# A minibinder against bacterial beta-hydroxyacyl-ACP dehydratase

The binder covered a mixed surface on beta-hydroxyacyl-ACP dehydratase, an enzyme of bacterial fatty acid synthesis. This surface comprised a largely hydrophobic helix face, a neighbouring strand, and loops offering aromatic side chains and exposed backbone. The 71-residue minibinder met it mainly with its second and third helices.

Target sequence: MIDRWNLPSEVRRTAPNALEARVFVPENSVWFPGHFPGEPILPGIAVVHAVYEIIQRDAQSRDTSLHISHLKRIRFTSPVRPGDTLLISITSEVASTEVHYIFKATVGDNAVSSGLVAMAKM

Starting binder sequence: MTREEVIRRVEEILQAGNKAGAAFGLIWEVVQQDEAPVDVKVSLLEFVRMLRKEQLGVNESTVRFLIRMLQ

A model of the two together, with the target as the first chain:
């Protein structure tokens, strides 16, 4: 069954500090009603939510408890529409007492979103 | 924007009868402004996670819960 919240599938660790996941955006996504009539466009929060879920799923698999500390430089550069599949690539780096997750989201060859999610333990 | 001003804007968007996708999109546009406190963005993401995990819709009850989380 396709998830209507556009949760990531098959979250893969591609390197010690790199994650990748795919997110299919179905026509019946919970994010579309009213946004916008006659022209469905995925709201930006849905992309950030998917990134956050990738990070949390990875943390849970590593027996680590994380919470968001802050968000930086979140950009949305192209619309995402029903039928699109997002490829989300995340790299991480330790910054003082936090881990910074830098993400890029694409549909095909087109950049859709990018940003930084800062996470802290407990 | 102050936290109170953000809360007022969120209430207006929700009371206008916007459907769920539009409401979330409009709220996110408000909190993306440089004036919005960073913790408001975080609270909104946690609210979305709660709705998903509890299989809840966007309605008056869940909106009141969001307002409490933002306070």
């Amino acid at each position: 069954m396709i998830d209507r919240w556009n949760l990531p599938s098959e979250v893969r660790r591609t390197a010690p500090n790199a994650l990748e996941a795919r997110v299919f955006v179905p026509e019946n996504s919970v994010w579309f009603p009213g946004h916008f009539p006659g022209e469905p466009i995925l709201p930006g929060i849905a992309v950030v939510h998917a990134v956050y879920e990738i990070i949390q799923r990875d943390a849970q698999s590593r027996d680590t408890s994380l919470h968001i500390s802050h968000l930086k430089r979140i950009r949305f550069t192209s619309p995402v529409r029903p039928g699109d599949t997002l490829l989300i690539s995340i790299t991480s780096e330790v910054a003082s007492t936090e881990v910074h997750y830098i993400f890029k989201a694409t549909v095909g060859d087109n950049a859709v979103s990018s940003g930084l999610v800062a996470m802290a333990k407990m | 924007m102050t936290r109170e001003e953000v809360i007022r804007r969120v209430e207006e968007i929700l009371q206008a009868g916007n459907k769920a996708g539009a409401a979330f999109g409009l709220i996110w546009e408000v909190v993306q402004q440089d004036e919005a406190p960073v913790d408001v963005k975080v609270s909104l993401l946690e609210f979305v996670r709660m709705l998903r995990k509890e299989q809840l819709g966007v309605n008056e009850s869940t909106v009141r819960f969001l307002i409490r989380m933002l306070q």

All structures and effects came from comparing computed models, and none was measured. Each mutant was made from the baseline, meaning the best design at that point.

## The binder's connecting loop and the target strand

D34E. Predicted outcome: loss of affinity. Binder D34, in the loop between helices 2 and 3, had no consistent contact with the target. The longer glutamate kept the charge, but the mutant could not be placed reliably, so contacts did not explain the loss.

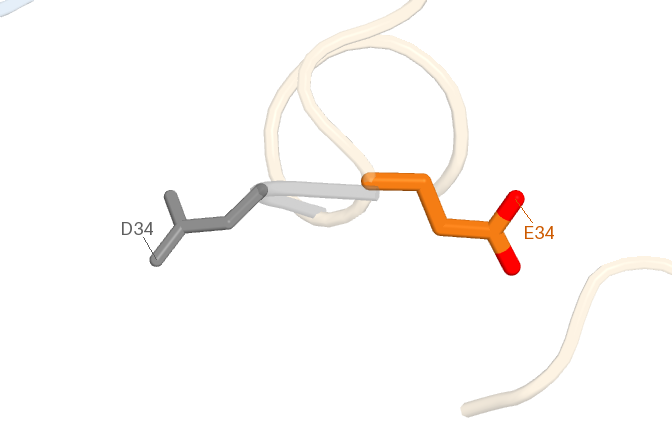
D34E, with no target residue near enough to draw; close-ups show the old side chain in gray, the new one in orange and target residues in blue. In every panel, a dashed line is a polar contact in that particular model; the discussion ignores those that don't recur across predictions.

V38S was a predicted loss for binding. Binder V38, early in helix 3, had rested against target H70 on the strand. The serine mutant had no dependable pose, perhaps because a small polar side chain supported that contact poorly.

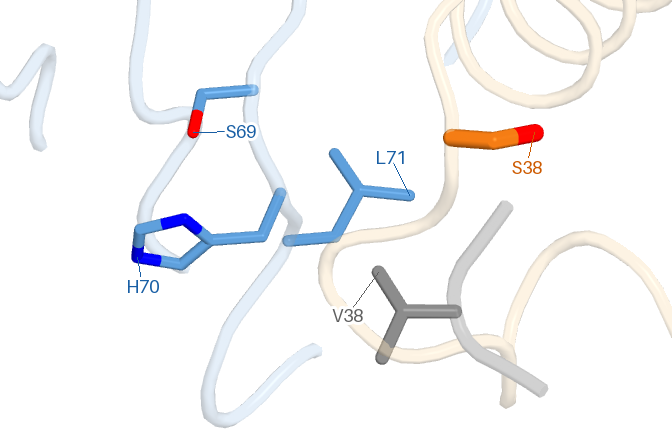
V38S laid onto the earlier design's pose, with target S69, H70 and L71.

## Helix 2 and the target loop around P33

The A20F variant was dropped, as it was expected to bind the target worse. Binder A20 in helix 2 had only grazed target V30 and P33. A phenyl ring may have been too bulky there, though the resulting complex was too uncertain to show this.

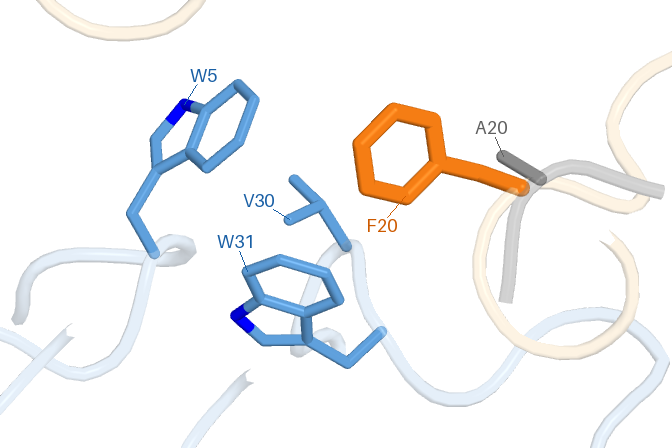
A20F beside target W5, V30 and W31.

The G21L variant was modelled as a far weaker binder than the baseline. Binder G21 had formed a backbone-to-backbone hydrogen bond with target P33, and leucine left the binding mode unresolved. Glycine lets backbones approach closely, which a branched side chain plausibly prevented.

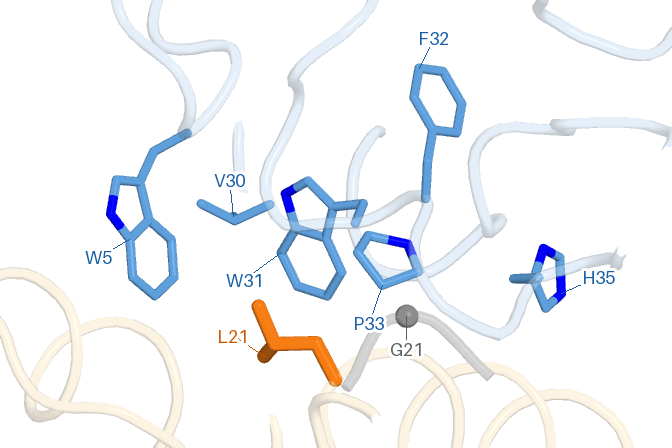
G21L with target W5, W31, F32 and P33.

G21S. Predicted outcome: lower affinity. Even serine gave no convincing replacement for the arrangement against target P33. The penalty was milder than with leucine, consistent with a tight space in the starting pose.

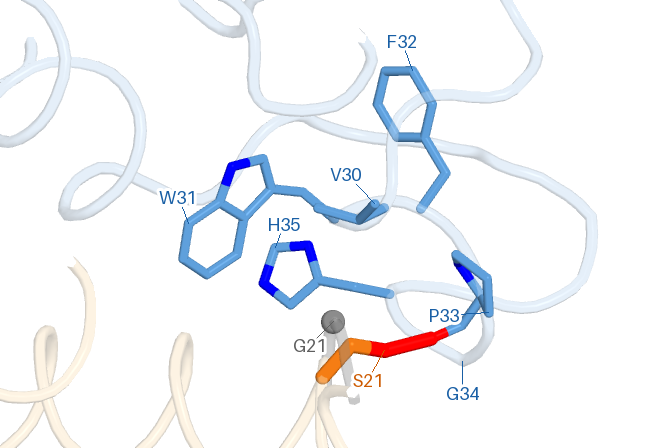
G21S against the target loop from V30 to H35.

G21K/E46L was a computed loss for binding. It placed a long, charged side chain by target P33 and removed the helix 3 glutamate that had touched and hydrogen-bonded to target Y52. No trustworthy pose emerged, and either swap could have contributed.

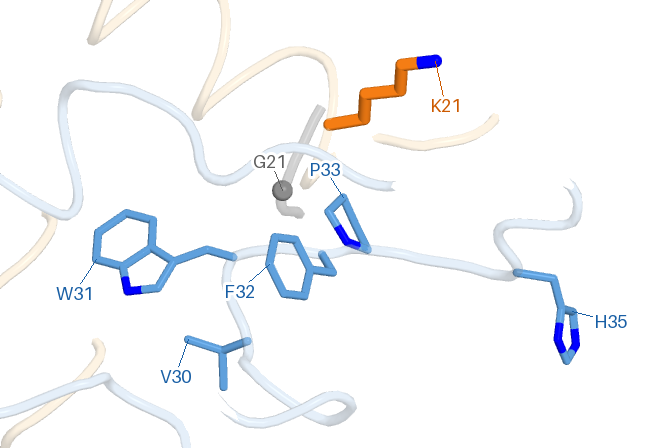
G21K near target W31, F32, P33 and H35.

The G21S/V38L variant was set aside for poorer predicted binding. Leucine kept the binder hydrophobic opposite target H70, but the placement was again uncertain. It did not rescue the serine beside target P33, and its own effect remained unknown.

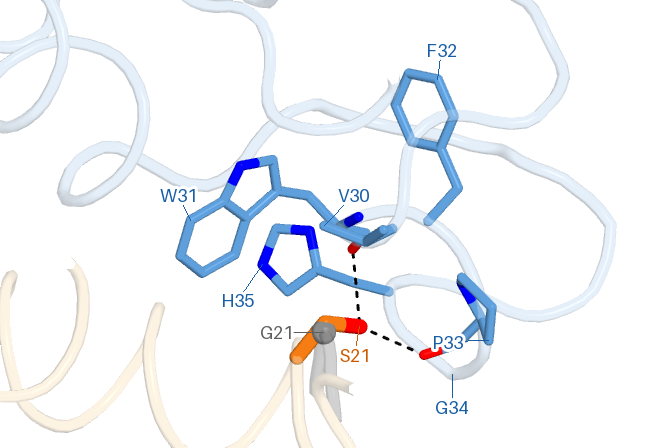
G21S from the double mutant, with target V30 through H35.

## The target helix and its flanking loops

The W28L/V48M variant was predicted to be a weaker binder than the baseline. Binder W28 in helix 2 had covered target G44, I45 and V48, while binder V48 in helix 3 met target W5, W31 and H49. Both swaps preserved hydrophobicity but changed shape. Without a reliable complex or either single mutant, their effects could not be separated.

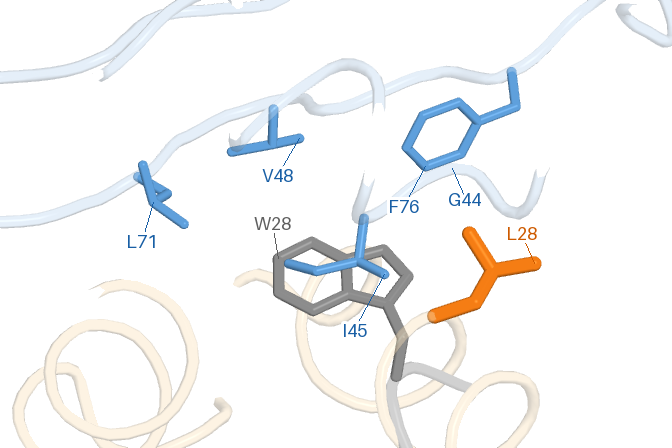
W28L among target G44, I45, V48, L71 and F76.

R49A. Predicted outcome: reduced affinity. Binder R49 in helix 3 had lain against target Y52 and E53, forming a salt bridge with the latter. Alanine offered neither the reach nor the charge, and the mutant had no well-defined pose. Loss of either property might have mattered.

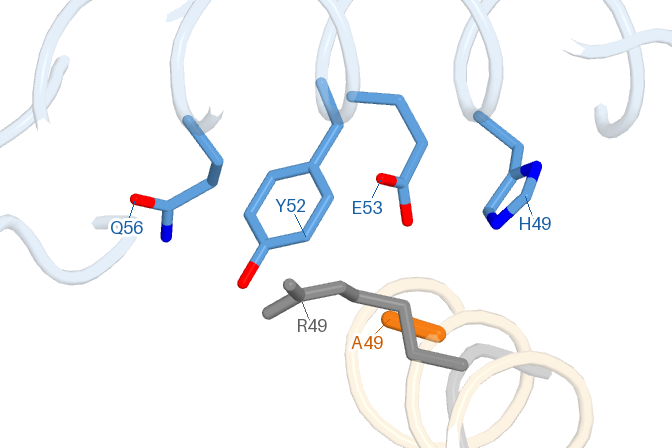
R49A facing target H49, Y52, E53 and Q56.

K19R/Q32M was a loss for modelled binding. At opposite ends of helix 2, binder K19 had leaned on target P33, and binder Q32 had brushed target I74 and F76. Arginine retained the charge and methionine removed a polar amide, but the uncertain complex revealed no cause for the decline.

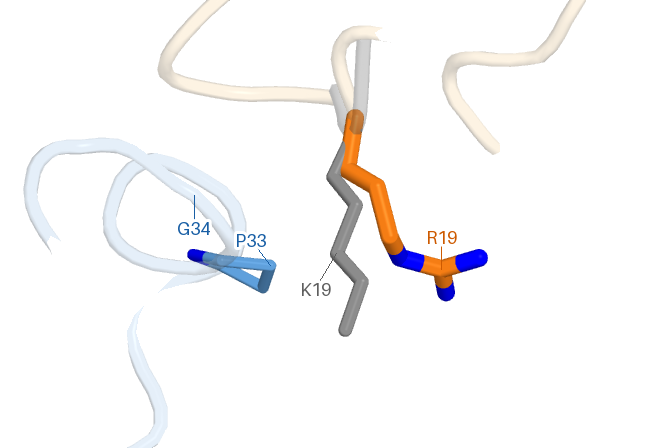
K19R beside target P33 and G34.

The K19S/A22W variant was discarded, with binding expected to worsen. Serine shortened the side chain resting on target P33. Tryptophan replaced binder A22, which had touched target G34 and shared a backbone hydrogen bond with target P33. Crowding seemed plausible, although no secure pose confirmed it. The starting design remained the baseline.

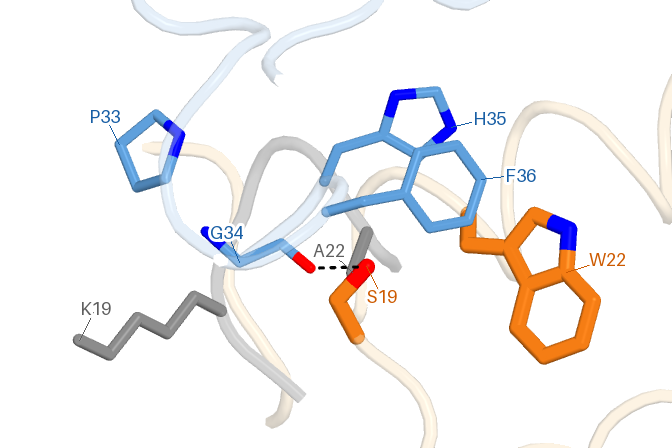
K19S/A22W with target P33, G34, H35 and F36.

The D34E/R49I variant was predicted to be a far stronger binder than the baseline, and both swaps were carried forward. Where binder D34 had lacked a steady partner, E34 lay against target R73 and hydrogen-bonded to its backbone. Binder I49 kept the contact with target Y52 while giving up the salt bridge to target E53.

The pose also shifted. Binder K19 left target P33, and binder G21 and A22 lost their backbone hydrogen bonds to it. Instead, binder N18 touched target G34 and hydrogen-bonded to its backbone, while binder F24 reached target H35.

Since D34E alone had been unfavorable, the gain required R49I in this pairing, but R49I was never tested alone. Isoleucine may have supplied hydrophobic bulk against target Y52 that alanine could not, in a pose that brought binder E34 within reach of its partner.

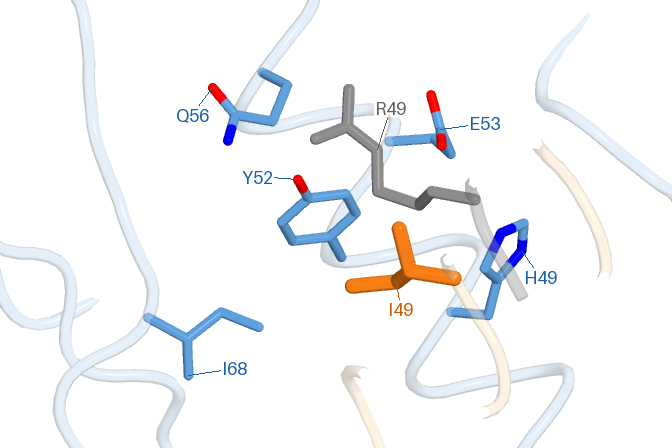
R49I with target H49, Y52, E53, Q56 and I68.

## The hydrophobic centre around target I45

L45V. Predicted outcome: a large loss of affinity. Binder L45 in helix 3 had spanned target I45, V48 and H49 on the helix and I68 and L71 on the strand. Valine no longer reached target H49 or L71. The binder moved, separating its N18 from target G34 and its V31 from target F76. Leucine's length apparently helped seat the wider interface.

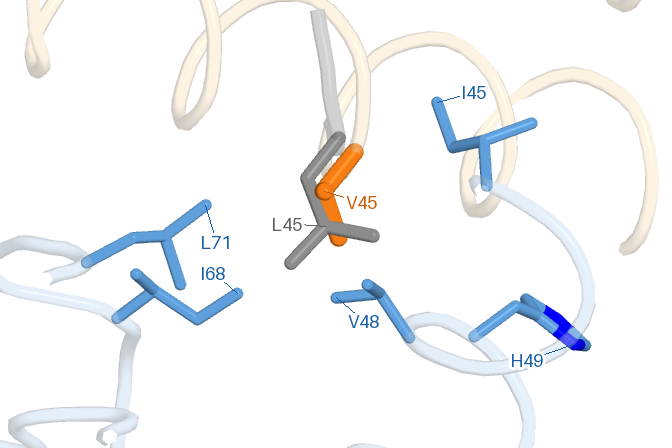
L45V among target I45, V48, H49, I68 and L71.

I27Y was a large predicted loss for binding. This helix 2 position touched target I45 both before and after the swap. Binder V31 gained contact with target I74, but binder L45 lost target I45, and binder E34 no longer lay against target R73. The larger ring may have disturbed the fit of its neighbours.

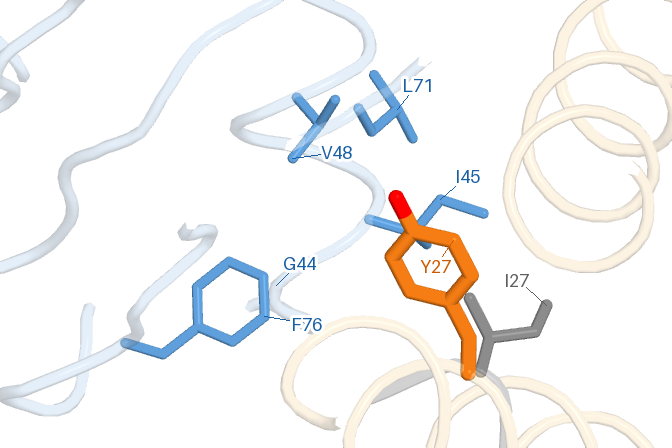
I27Y with target G44, I45, V48, L71 and F76.

## Helix 3 beside target W5

The L51F/R52M variant was dropped, being computed to bind far worse. Binder L51 had contacted target W5, and binder R52 had stretched along target W5, L7 and H49. The swaps added a rigid ring and removed a positive charge, leaving no credible placement from which to read new contacts.

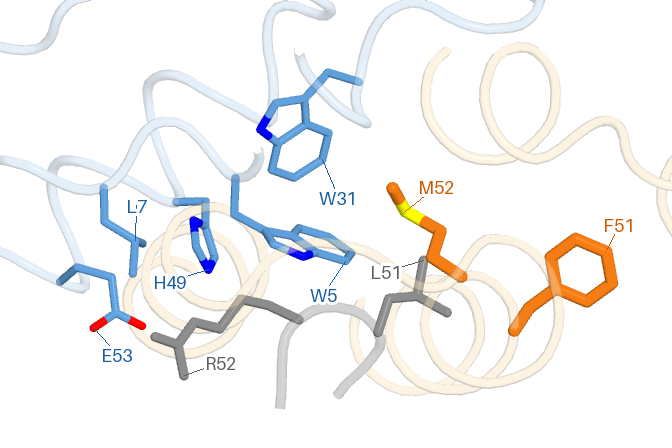
L51F/R52M laid onto the earlier design's pose, with target W5, L7, W31, H49 and E53.

The L51F variant was modelled as a much weaker binder than the baseline. Its pose was uncertain even with binder R52 retained, so phenylalanine alone sufficed for a large loss, and the effect of R52M stayed unknown. The space beside target W5 probably suited leucine better than a broad, flat ring.

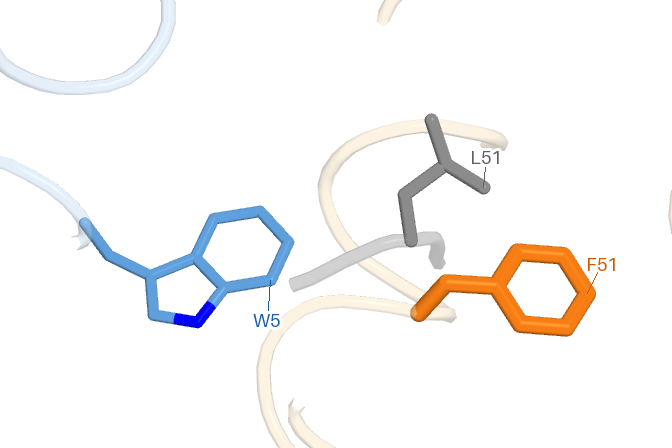
L51F beside target W5.

## Around target F76, G44 and the strand

V31F/K41V. Predicted outcome: a steep fall in affinity. Binder V31 in helix 2 had sat against target F76, while binder K41 in helix 3 had lightly touched target L71. The mutant could not be positioned with confidence. Crowding by phenylalanine and loss of lysine's reach were both possible causes.

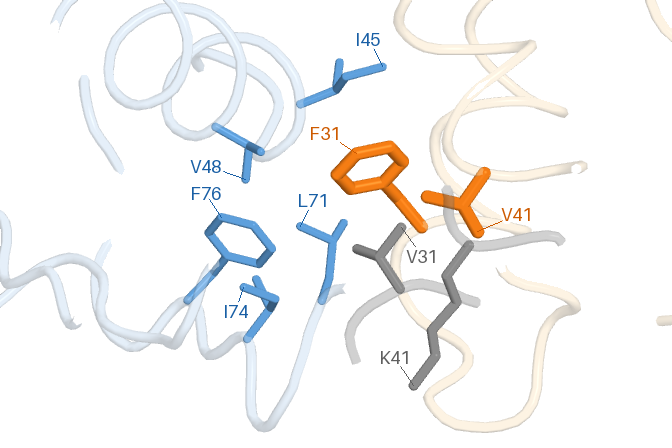
V31F/K41V with target I45, V48, L71, I74 and F76.

W28D was a predicted gain for binding and joined the baseline. In the shifted pose, binder W28 had rested on target F76. Aspartate kept that contact, touched target G44 and hydrogen-bonded to the backbone of target G44 and I45. Binder E34 also gained contact with target K72.

Target G44 and I45 lay at the start of a helix, where backbone NH groups often lack partners. A short carboxylate can cap such a site, which probably explained why a charged residue suited these hydrophobic surroundings. Neither tryptophan nor the leucine tried earlier could accept those bonds through its side chain.

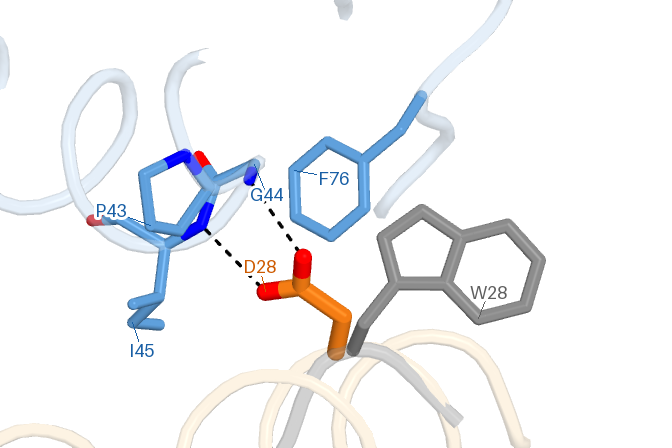
W28D with target P43, G44, I45 and F76.

The R9K/V38S variant brought no clear gain or loss in predicted binding and was not carried forward. Binder position 9, in helix 1, had no persistent target contact with either side chain. Binder S38 only skimmed target S69 and H70, while binder V42 picked up contact with H70. Binder E34 lost target K72, and binder K41 lost a hydrogen bond to the backbone of target L71. V38S alone had hurt the starting design, so its cost may have depended on the pose, with binder V42 compensating here.

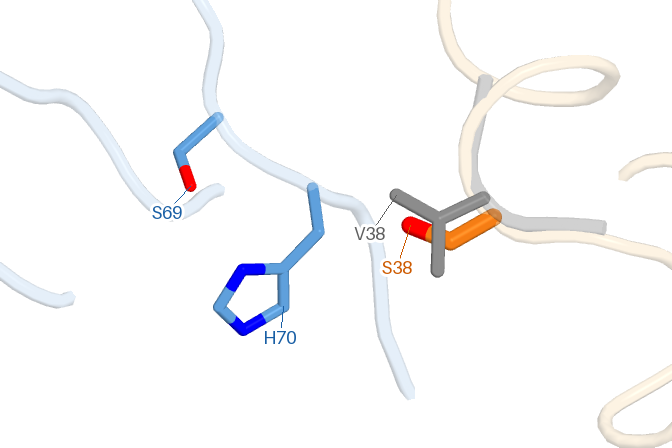
V38S beside target S69 and H70.

## The whole interface

The best design overall was W28D/D34E/R49I, predicted to bind far better than the start.

Final binder sequence: MTREEVIRRVEEILQAGNKAGAAFGLIDEVVQQEEAPVDVKVSLLEFVIMLRKEQLGVNESTVRFLIRMLQ

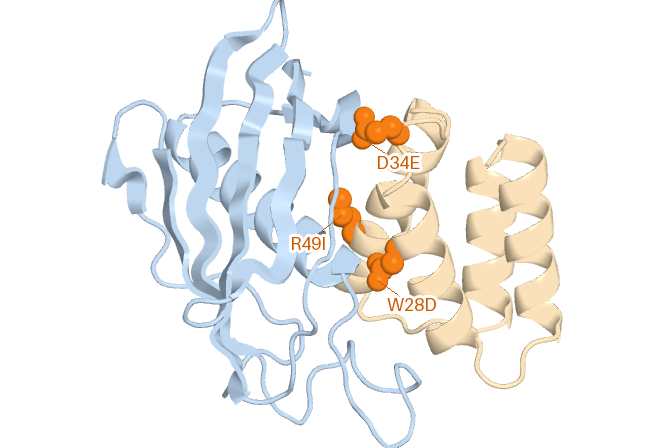
The final complex, with the target in pale blue, the binder in pale orange and the side chains changed by W28D/D34E/R49I as orange spheres.

The predictions favored a hydrophobic centre of closely fitted aliphatic side chains. Binder L45 bridged the target's helix and strand, binder I27, V31 and V48 gathered around target I45, and binder I49 met target Y52. Binder F24 and R52 extended the cover to the target loops bearing W31 and W5.

Around that centre, they favored polar side chains able to reach target backbone: aspartate at binder 28 for target G44 and I45, and glutamate at binder 34, together with I49, for target R73. Binder N18, Q32 and K41 added hydrogen bonds to the backbone of target G34, F76 and L71, respectively, though no mutant isolated their value.

The predictions argued against shortening binder L45, cutting position 49 to alanine, or placing aromatic rings at binder 27 and 51, and possibly 31. In the starting pose they also disfavored added bulk at binder 20 and 21. Overall, they favored medium-sized hydrophobic side chains at the centre and backbone hydrogen bonds around it.